# TerB family tellurite resistance protein: an antibody interface, edit by edit

The target is a TerB family tellurite resistance protein from Maribacter sp.; the sequence shown may be one domain of it.

Target sequence: MENIKEKLHHNLGKLFYAVAMADKKIEVEEITVFKTEIRNRWGDPDVKQNELAVKGHHEIINVFTQLQAITAESDSCFNEFSEFYNEHKNLFSTDIKKRIWNTAQAIALSFAHKNKSELILLAKLKILLEK

Starting antibody Fv, heavy chain (HC) and light chain (LC), each numbered sequentially from its first residue: VH: QVQLQQSGPELVRPGVSVKISCKGSGYDSTDNFVHWVKQSHAESLEWIGVIDISLQIPNYNQKFKDKATMTVDISSSTAYLELARLTSEDSAIYYCAREDPSINGLIYWGQGTLVTVSS VL: DIVMTQTPKFLLVSAGDKVTITCKASQSILDDVTWYQQKPGQSPKLLIYYSHYRAAGVPDRFTGSGYGTDFTFTISTVQAEDLAVYFCQQYYVGRLTFGGGTKVEIK

The two are predicted to dock like this:
């Protein structure tokens, strides 16, 4: 039970890293924007919490930092999230899916511009979450 | 209970190489990162680098790029640090350490391996 | 790399005193600072993460604070067992660096 919640936040870190790394470059300033977005959207005490929103923003941020450290491949990270989602769909309420989608869009916008690679990844995510 | 067991102390002559091991236990099979840290004296901790256990991709501190090689044996859950062409400046305690998923730091530490380079 | 400048280098205090140690990051790292205690002959022990959260089993007398570039670690009432070297650390961009350490001695 506790292990699956940790895996959820871990896999969200992979997803959001994949979005940020879609054009294969992340600047230091963009890391600050990312961490601020995750803190605001997943750590905000005013946001109504459910079991998936419990204080997991540190794990999301830490996983992103780890993947950045080794320059992990965007497509691999997205595929790992997709596999987790398909195996555990019952964990993803409508509210959680909306939060995931809004966060992914914010990351893509915060990187100064949406480019073709980021738009393709966002489309893949939208299709995945609608399944 | 996560535990990191390092190989024993090394006393070596200048110019040789040593290979330090760090065996983990008590972790689940989740992919994780192993860090290596050098301590030359009580007020000095230096990060050598990190390696992903699953992907075996290292990221080195530039200072140690030509000195250190990090590797992993996934089947035995053992990480290795090889130090090349040792000099007296390499005499130190070398630690392996691992993270917890929600912590921005090194919560699990090995006991340390003392390397002494006699000249 | 992000430089962590830790002060002071040395403190000699009496039991019951308040200890304050500071670290300044060379750029903003939000709340991404960690504090360690290393007692003589032991491995480092993580005490505080993400600036102010205490690790499991860490006594309440150990606290941390700060955001951005300026970070503070405090022992409210130091005890004899707190004799150690203390280090700050950042891991903001996937490359970890430590502060220079603060040796705390109890007389």
């Amino acid at each position: 039970m506790e292990n699956i919640k940790e895996k959820l936040h871990h896999n969200l870190g992979k997803l959001f890293y994949a979005v940020a790394m879609a054009d294969k470059k992340i600047e230091v300033e963009e890391i600050t924007v990312f961490k601020t977005e995750i803190r605001n959207r997943w750590g905000d005490p005013d946001v109504k919490q459910n079991e998936l929103a419990v204080k997991g923003h540190h794990e999301i941020i830490n996983v992103f930092t780890q993947l950045q450290a080794i320059t992990a491949e965007s497509d691999s990270c997205f595929n790992e999230f997709s596999e987790f989602y398909n195996e555990h769909k019952n964990l993803f309420s409508t509210d959680i899916k909306k939060r995931i989608w809004n966060t992914a869009q914010a990351i893509a916008l915060s990187f100064a511009h949406k480019n073709k690679s980021e738009l393709i990844l966002l489309a893949k995510l939208k299709i995945l979450l609608e399944k | 209970q996560v535990q990191l067991q390092q190989s024993g102390p090394e006393l070596v002559r200048p110019g040789v190489s040593v290979k330090i091991s760090c065996k983990g236990s008590g972790y689940d099979s989740t992919d994780n990162f192993v860090h290596w840290v050098k301590q030359s004296h009580a007020e000095s901790l230096e990060w050598i680098g990190v390696i992903d256990i699953s992907l075996q991709i290292p990221n080195y501190n530039q200072k140690f790029k030509d000195k250190a090689t990090m590797t992993v044996d996934i089947s035995s859950s053992t990480a290795y640090l090889e130090l090349a062409r040792l000099t007296s400046e390499d005499s130190a305690i070398y630690y392996c350490a691992r993270e917890d998923p929600s912590i921005n730091g090194l919560i699990y530490w090995g006991q340390g391996t003392l390397v002494t380079v006699s000249s | 790399d992000i430089v962590m400048t830790q002060t002071p280098k040395f403190l000699l205090v009496s039991a019951g005193d308040k200890v304050t140690i500071t670290c300044k990051a060379s750029q903003s790292i939000l709340d991404d600072v960690t504090w360690y205690q290393q007692k003589p002959g032991q491995s480092p022990k993580l005490l505080i993460y993400y600036s102010h959260y205490r690790a499991a089993g860490v006594p309440d007398r150990f606290t941390g604070s700060g955001y951005g570039t300026d970070f503070t670690f405090t022992i409210s009432t130091v005890q004899a067992e707190d004799l150690a070297v203390y280090f700050c650390q950042q891991y903001y961009v996937g490359r970890l660096t430590f502060g220079g350490g603060t040796k705390v001695e109890i007389k």

Every structure and binding effect described here is computed; plausible as they may be, none has been measured.

## CDR-H1, CDR-H2 and CDR-L3 around Q66, I70 and T65

The first design carries HC F33N + HC I57L + LC Y91F. In the parent, which is the starting antibody, HC F33 lies in CDR-H1 against Q66 and I70 of the target. HC I57, in CDR-H2, also rests on target I70, and LC Y91, in CDR-L3, sits against target T65. Predicted affinity falls sharply, and the parent is kept. The model no longer places these residues with confidence, so there are no new contacts to read. Swapping an aromatic ring for a small polar amide at HC 33 may remove useful nonpolar surface, but the edits came together and the blame cannot be assigned.

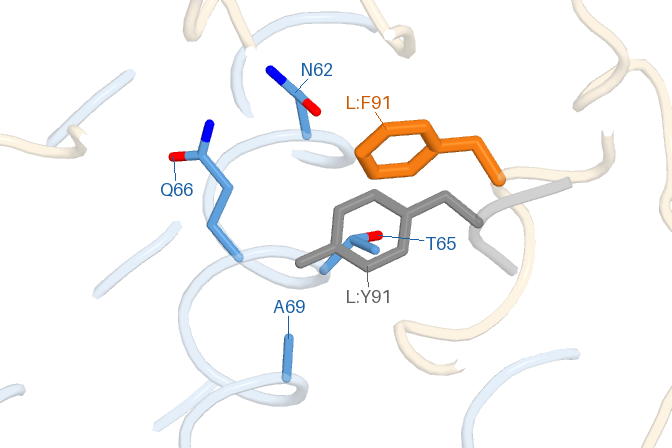
Close-up of LC Y91F near target N62, T65, Q66 and A69, with the old side chain in gray, the new one in orange and the target's residues in blue. Dashes in these pictures mark polar contacts in a single prediction; some don't hold up in repeat predictions, and the text doesn't count them.

The next design combines HC P101N + LC Y91F + LC Y92F. HC P101, in CDR-H3, leans on target E59, and its backbone hydrogen-bonds to target N62. LC Y91 is again the residue against T65. Its neighbor LC Y92 covers target T32 and K35, with a side-chain hydrogen bond to T32 and a backbone one to K35. Predicted binding is essentially unchanged, so the parent stays. HC N101 keeps both of the proline's contacts. LC F92 gives up the hydrogen bond to T32 but still covers T32 and K35, and now reaches I31. LC F91 makes only light contact with K35, N62 and T65. Elsewhere, HC I103 loses its backbone hydrogen bond to N62, and LC V93 loses its packing on V28 and I31. A likely reading is that the ring at LC 92 matters more than its hydroxyl, with small gains and losses roughly cancelling.

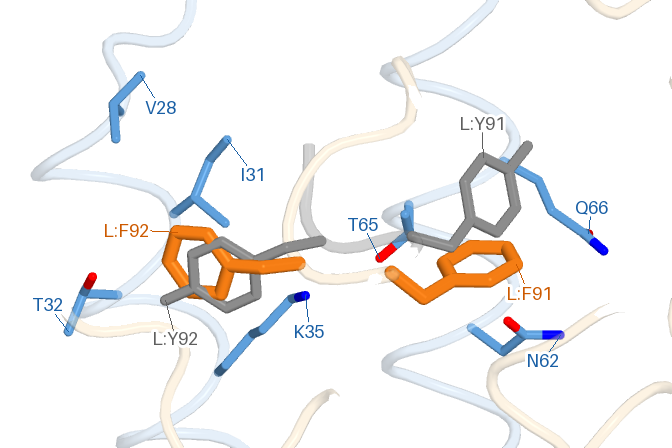
Close-up of LC Y91F and LC Y92F beside target V28, I31, T32, K35, N62, T65 and Q66.

## CDR-H2 at I70 and CDR-H3 at E59, N62 and Q66

A single edit follows: HC L55N. HC L55 is a CDR-H2 residue that only grazes target I70. Predicted affinity rises, and this design becomes the parent. HC N55 grazes I70 just as the leucine did, so the contacts do not explain the gain. They do suggest that little nonpolar contact was at stake when the side chain became polar.

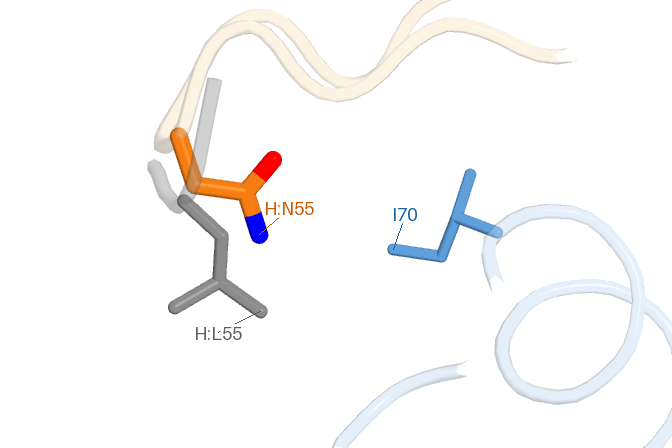
Close-up of HC L55N next to target I70.

On this new parent, the next design makes HC E99Q + HC P101Y, both in CDR-H3. HC E99 hydrogen-bonds to target Q66 and lies against it, while HC P101 touches E59 and offers its backbone to N62. The design scores above the parent in predicted binding and replaces it, carrying both edits forward. HC Q99 now hydrogen-bonds to N62 as well as Q66. HC Y101 keeps the proline's contacts and extends to target H10. Backbone hydrogen bonds also appear from HC D100 to N62 and from LC V93 to Q68. The larger, aromatic tyrosine probably helps by covering more of the target, though the share owed to each edit is unknown.

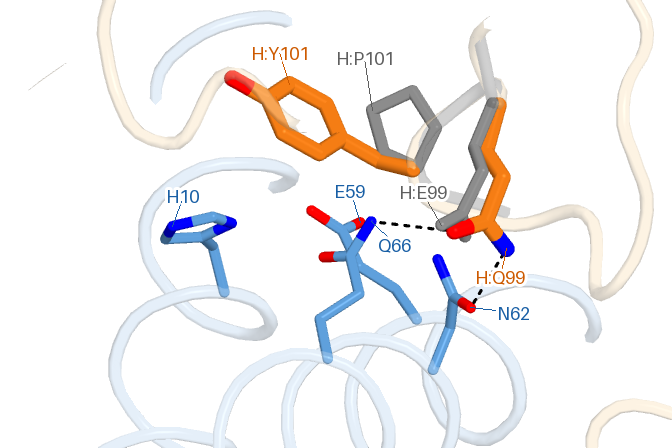
Close-up of HC E99Q and HC P101Y with target H10, E59, N62 and Q66.

## CDR-L3 at Q68, T65 and A69

The next design pairs HC D31E with LC G94F. HC D31, in CDR-H1, has no steady contact with the target. LC G94, in CDR-L3, has no side chain to offer, but its backbone hydrogen-bonds to target Q68. Predicted affinity drops steeply, the model loses a confident placement for both residues, and the parent stands. A bulky ring where glycine sat may not fit against the target, though HC D31E changed at the same time and cannot be ruled out.

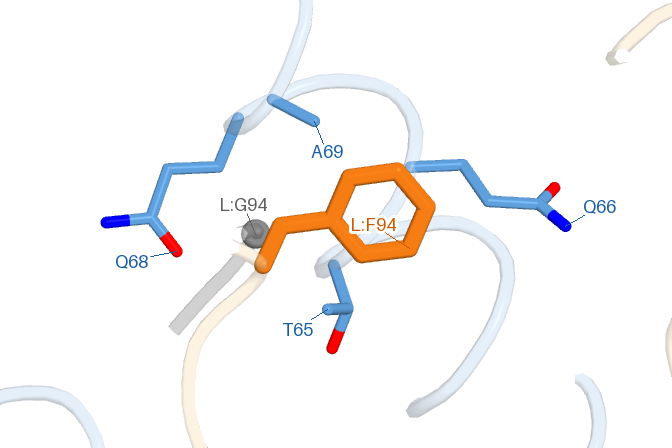
Close-up of LC G94F near target T65, Q66, Q68 and A69.

LC Y91F now appears alone. The tyrosine it replaces rests on target T65. This time predicted binding is reduced, and the edit is not kept. LC F91 still sits on T65 and even adds contact with A69, so the listed contacts do not account for the fall. The only chemical difference is the lost hydroxyl, which suggests that this group is useful here in some way the contacts do not show.

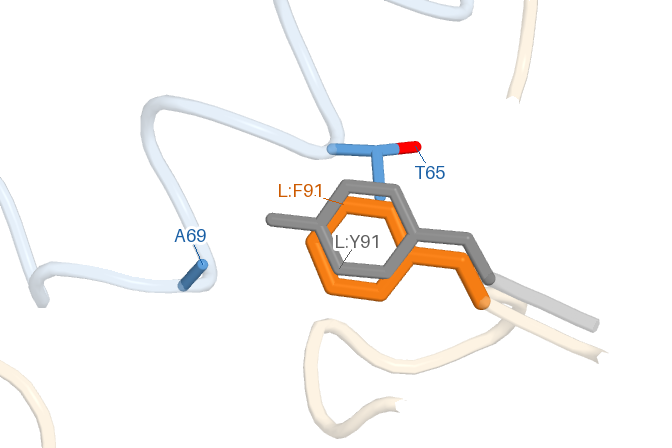
Close-up of LC Y91F against target T65 and A69.

## CDR-H2 at I70, with CDR-L3 at I31, T32 and K35

Another single edit is HC D52N, in CDR-H2, where the aspartate lies against target I70. The outcome is level with the parent, which therefore stays. HC N52 makes the same contact with I70. Since that neighbor is nonpolar, the aspartate's charge probably had no close partner there, and losing it costs little.

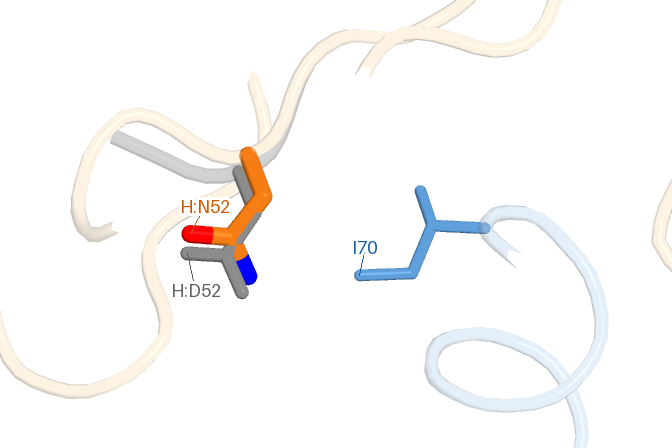
Close-up of HC D52N beside target I70.

The same edit returns in company: HC D52N + HC I57L + LC Y92F. In the parent, HC D52 and HC I57 both lie on target I70. LC Y92 covers I31, T32 and K35, with a side-chain hydrogen bond to T32 and a backbone one to K35. Predicted affinity rises, and all three edits pass into the new parent. HC N52 and HC L57 both remain on I70. LC F92 loses the bond to T32 but keeps its other contacts, including the backbone bond to K35. Because HC D52N alone made no difference, the improvement probably comes from HC I57L, LC Y92F or the combination. The contacts do not say which.

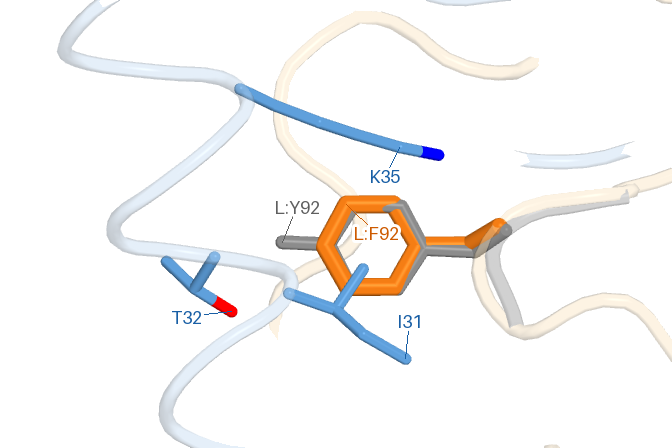
Close-up of LC Y92F over target I31, T32 and K35.

## CDR-H3 at K55 and E59, and CDR-H1 at Q66

HC S102E is next, alone. HC S102, in CDR-H3, lies against target K55. Predicted binding holds steady, and the parent is unchanged. HC E102 brushes lightly over A53, V54, K55, H58, E59 and N62 without settling firmly on any of them. Its negative charge should suit K55 but not E59, which may be why nothing is gained overall.

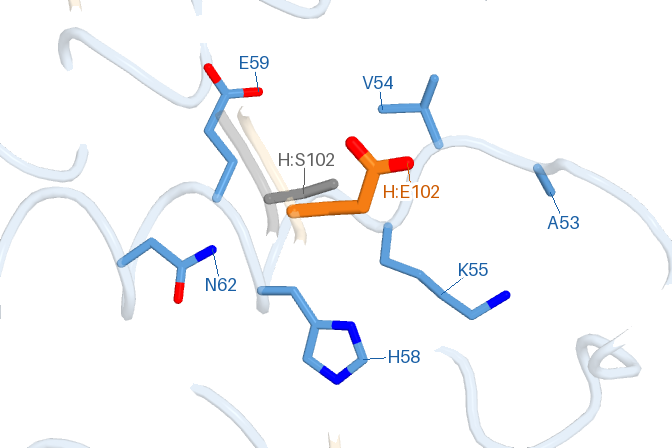
Close-up of HC S102E among target A53, V54, K55, H58, E59 and N62.

That glutamate also features in HC F33N + HC Q99V + HC S102E. In the parent, HC F33 covers target Q66 and I70, HC Q99 hydrogen-bonds to Q66, and HC S102 touches K55. The design scores below the parent in predicted binding and is set aside. HC N33 hydrogen-bonds to both the backbone and the side chain of Q66 but no longer covers I70. HC V99 touches Q66 without a hydrogen bond. HC E102 forms a salt bridge with K55 while sitting close to the like charge of E59, and LC G94 loses its backbone bond to Q68. As HC S102E alone was neutral, the loss more likely involves HC F33N, HC Q99V or both.

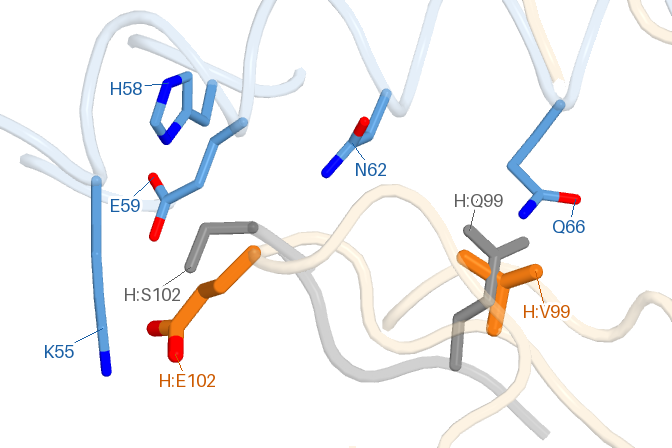
Close-up of HC Q99V and HC S102E with target K55, H58, E59, N62 and Q66.

CDR-H1 changes more fully in HC D31N + HC F33N + HC I53L. HC D31 only skims target Q66, HC F33 covers Q66 and I70, and HC I53, in CDR-H2, has no steady contact. Predicted affinity falls, and the parent remains. HC N31 does gain a hydrogen bond to Q66 and lies against it, and HC N33 bonds to the backbone of Q66. HC L53 still finds no steady partner. Meanwhile HC Q99 loses its hydrogen bond to Q66, and LC G94 loses its bond to Q68. The new polar contacts apparently do not repay what is lost, including the phenylalanine's hold on I70.

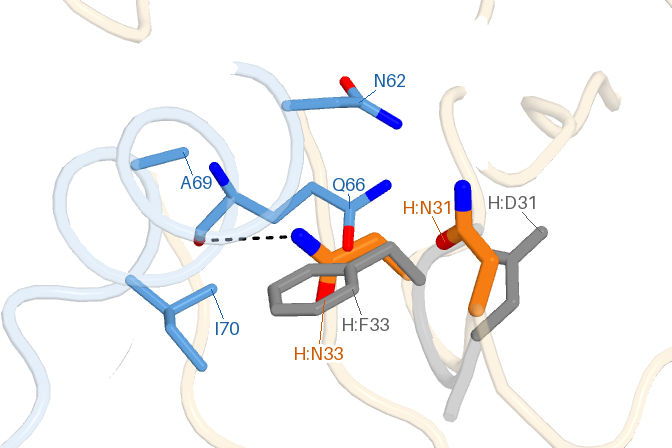
Close-up of HC D31N and HC F33N near target N62, Q66, A69 and I70.

## CDR-L2 at H58, with CDR-H2, CDR-H3 and CDR-L3

The next design joins HC L57V + LC Y50N + LC G94Y. HC L57 rests on target I70, LC Y50, in CDR-L2, lies against target H58, and the backbone of LC G94 bonds to Q68. Predicted binding is greatly reduced, no confident placement survives for the edited residues, and the parent is retained. Each edit alters side-chain size considerably or slightly, and the set cannot be untangled.

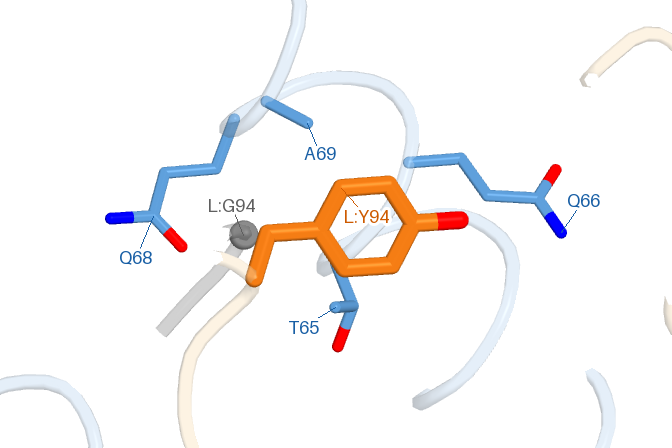
Close-up of LC G94Y near target T65, Q66, Q68 and A69.

Three asparagines arrive together in HC F33N + HC Y101N + LC Y53N. HC F33 covers target Q66 and I70. HC Y101 leans on E59, with its backbone bonded to N62, and LC Y53, in CDR-L2, lies against H58. Predicted affinity again falls a long way, leaving the parent in place. HC N101 keeps its contacts with E59 and N62, but HC N33 only skims Q66 and I70, and LC N53 only skims V54 and H58. Bonds from HC Q99 to Q66 and from the LC V93 backbone to Q68 disappear, as does LC F92's packing on T32. Losing three aromatic rings at once is a plausible cause, with no way to rank them.

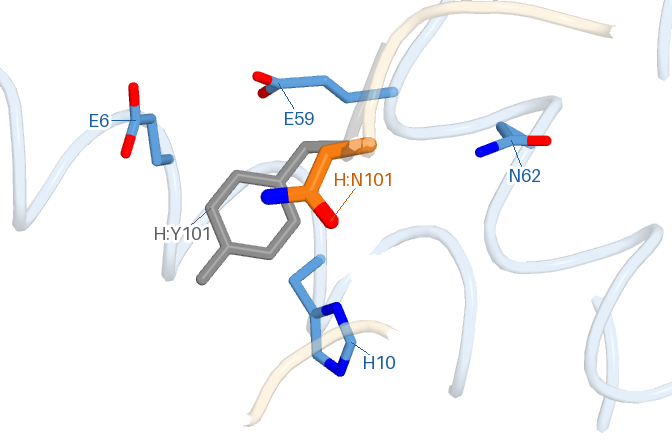
Close-up of HC Y101N with target E6, H10, E59 and N62.

The last design has one edit, LC Y50S, at the tyrosine that lies against target H58. Predicted affinity collapses relative to the parent, and the edit is dropped. LC S50 does hydrogen-bond to H58, but LC V93 loses its backbone bond to Q68. The small serine probably cannot replace the broad aromatic surface of tyrosine, even with a polar contact in exchange.

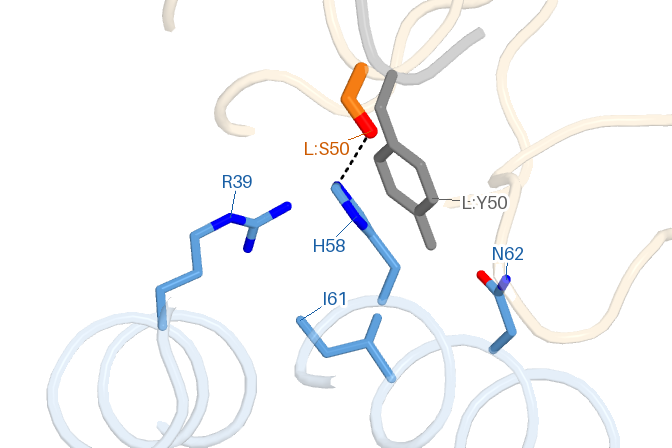
Close-up of LC Y50S with target R39, H58, I61 and N62.

## The assembled interface

The overall best is the parent left standing, which carries HC D52N + HC L55N + HC I57L + HC E99Q + HC P101Y + LC Y92F. Its predicted affinity is far above that of the starting antibody.

Sequence of the overall best design: VH: QVQLQQSGPELVRPGVSVKISCKGSGYDSTDNFVHWVKQSHAESLEWIGVINISNQLPNYNQKFKDKATMTVDISSSTAYLELARLTSEDSAIYYCARQDYSINGLIYWGQGTLVTVSS VL: DIVMTQTPKFLLVSAGDKVTITCKASQSILDDVTWYQQKPGQSPKLLIYYSHYRAAGVPDRFTGSGYGTDFTFTISTVQAEDLAVYFCQQYFVGRLTFGGGTKVEIK

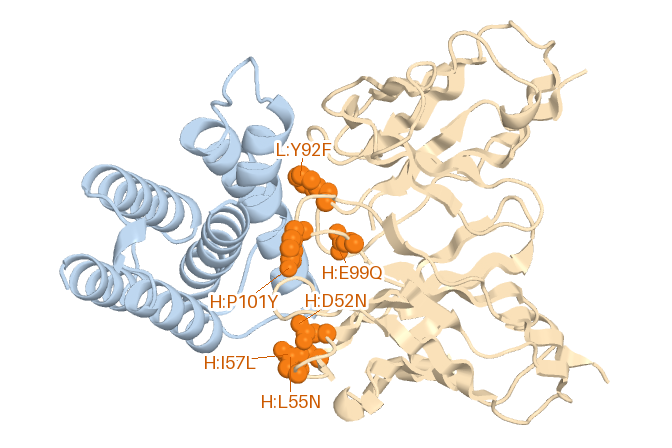
The whole final complex, with the target in pale blue, the binder in pale orange and the side chains that differ from the start as orange spheres.

## What this target wants from a binder

The predictions favor aromatic side chains at several positions. The clearest case is LC 50, where tyrosine against target H58 should stay: serine alone is very costly. LC Y53 touches the same histidine, but its loss was seen only alongside others. LC 91 favors tyrosine over phenylalanine when changed alone, whereas LC 92 accepts phenylalanine over I31, T32 and K35. At HC 33, phenylalanine on Q66 and I70 looks worth keeping, since every design with asparagine there fares worse, though always with other edits.

Near I70, HC 57 suits leucine, HC 52 takes aspartate or asparagine equally, and HC 55 prefers asparagine to leucine for reasons the contacts leave open. In CDR-H3, glutamine at HC 99 and tyrosine at HC 101 belong to an improved pair that engages Q66, N62 and E59. HC 102 tolerates serine or glutamate.

Some contacts were never varied and are best left alone: LC D31 and LC D32 form salt bridges with the basic R39 and K35, and the HC N59 side chain bonds to the backbone of A69. What to avoid is a small polar residue in place of LC Y50 and, more tentatively, bulk at LC G94, where both aromatic replacements came in designs that failed badly in prediction but never alone.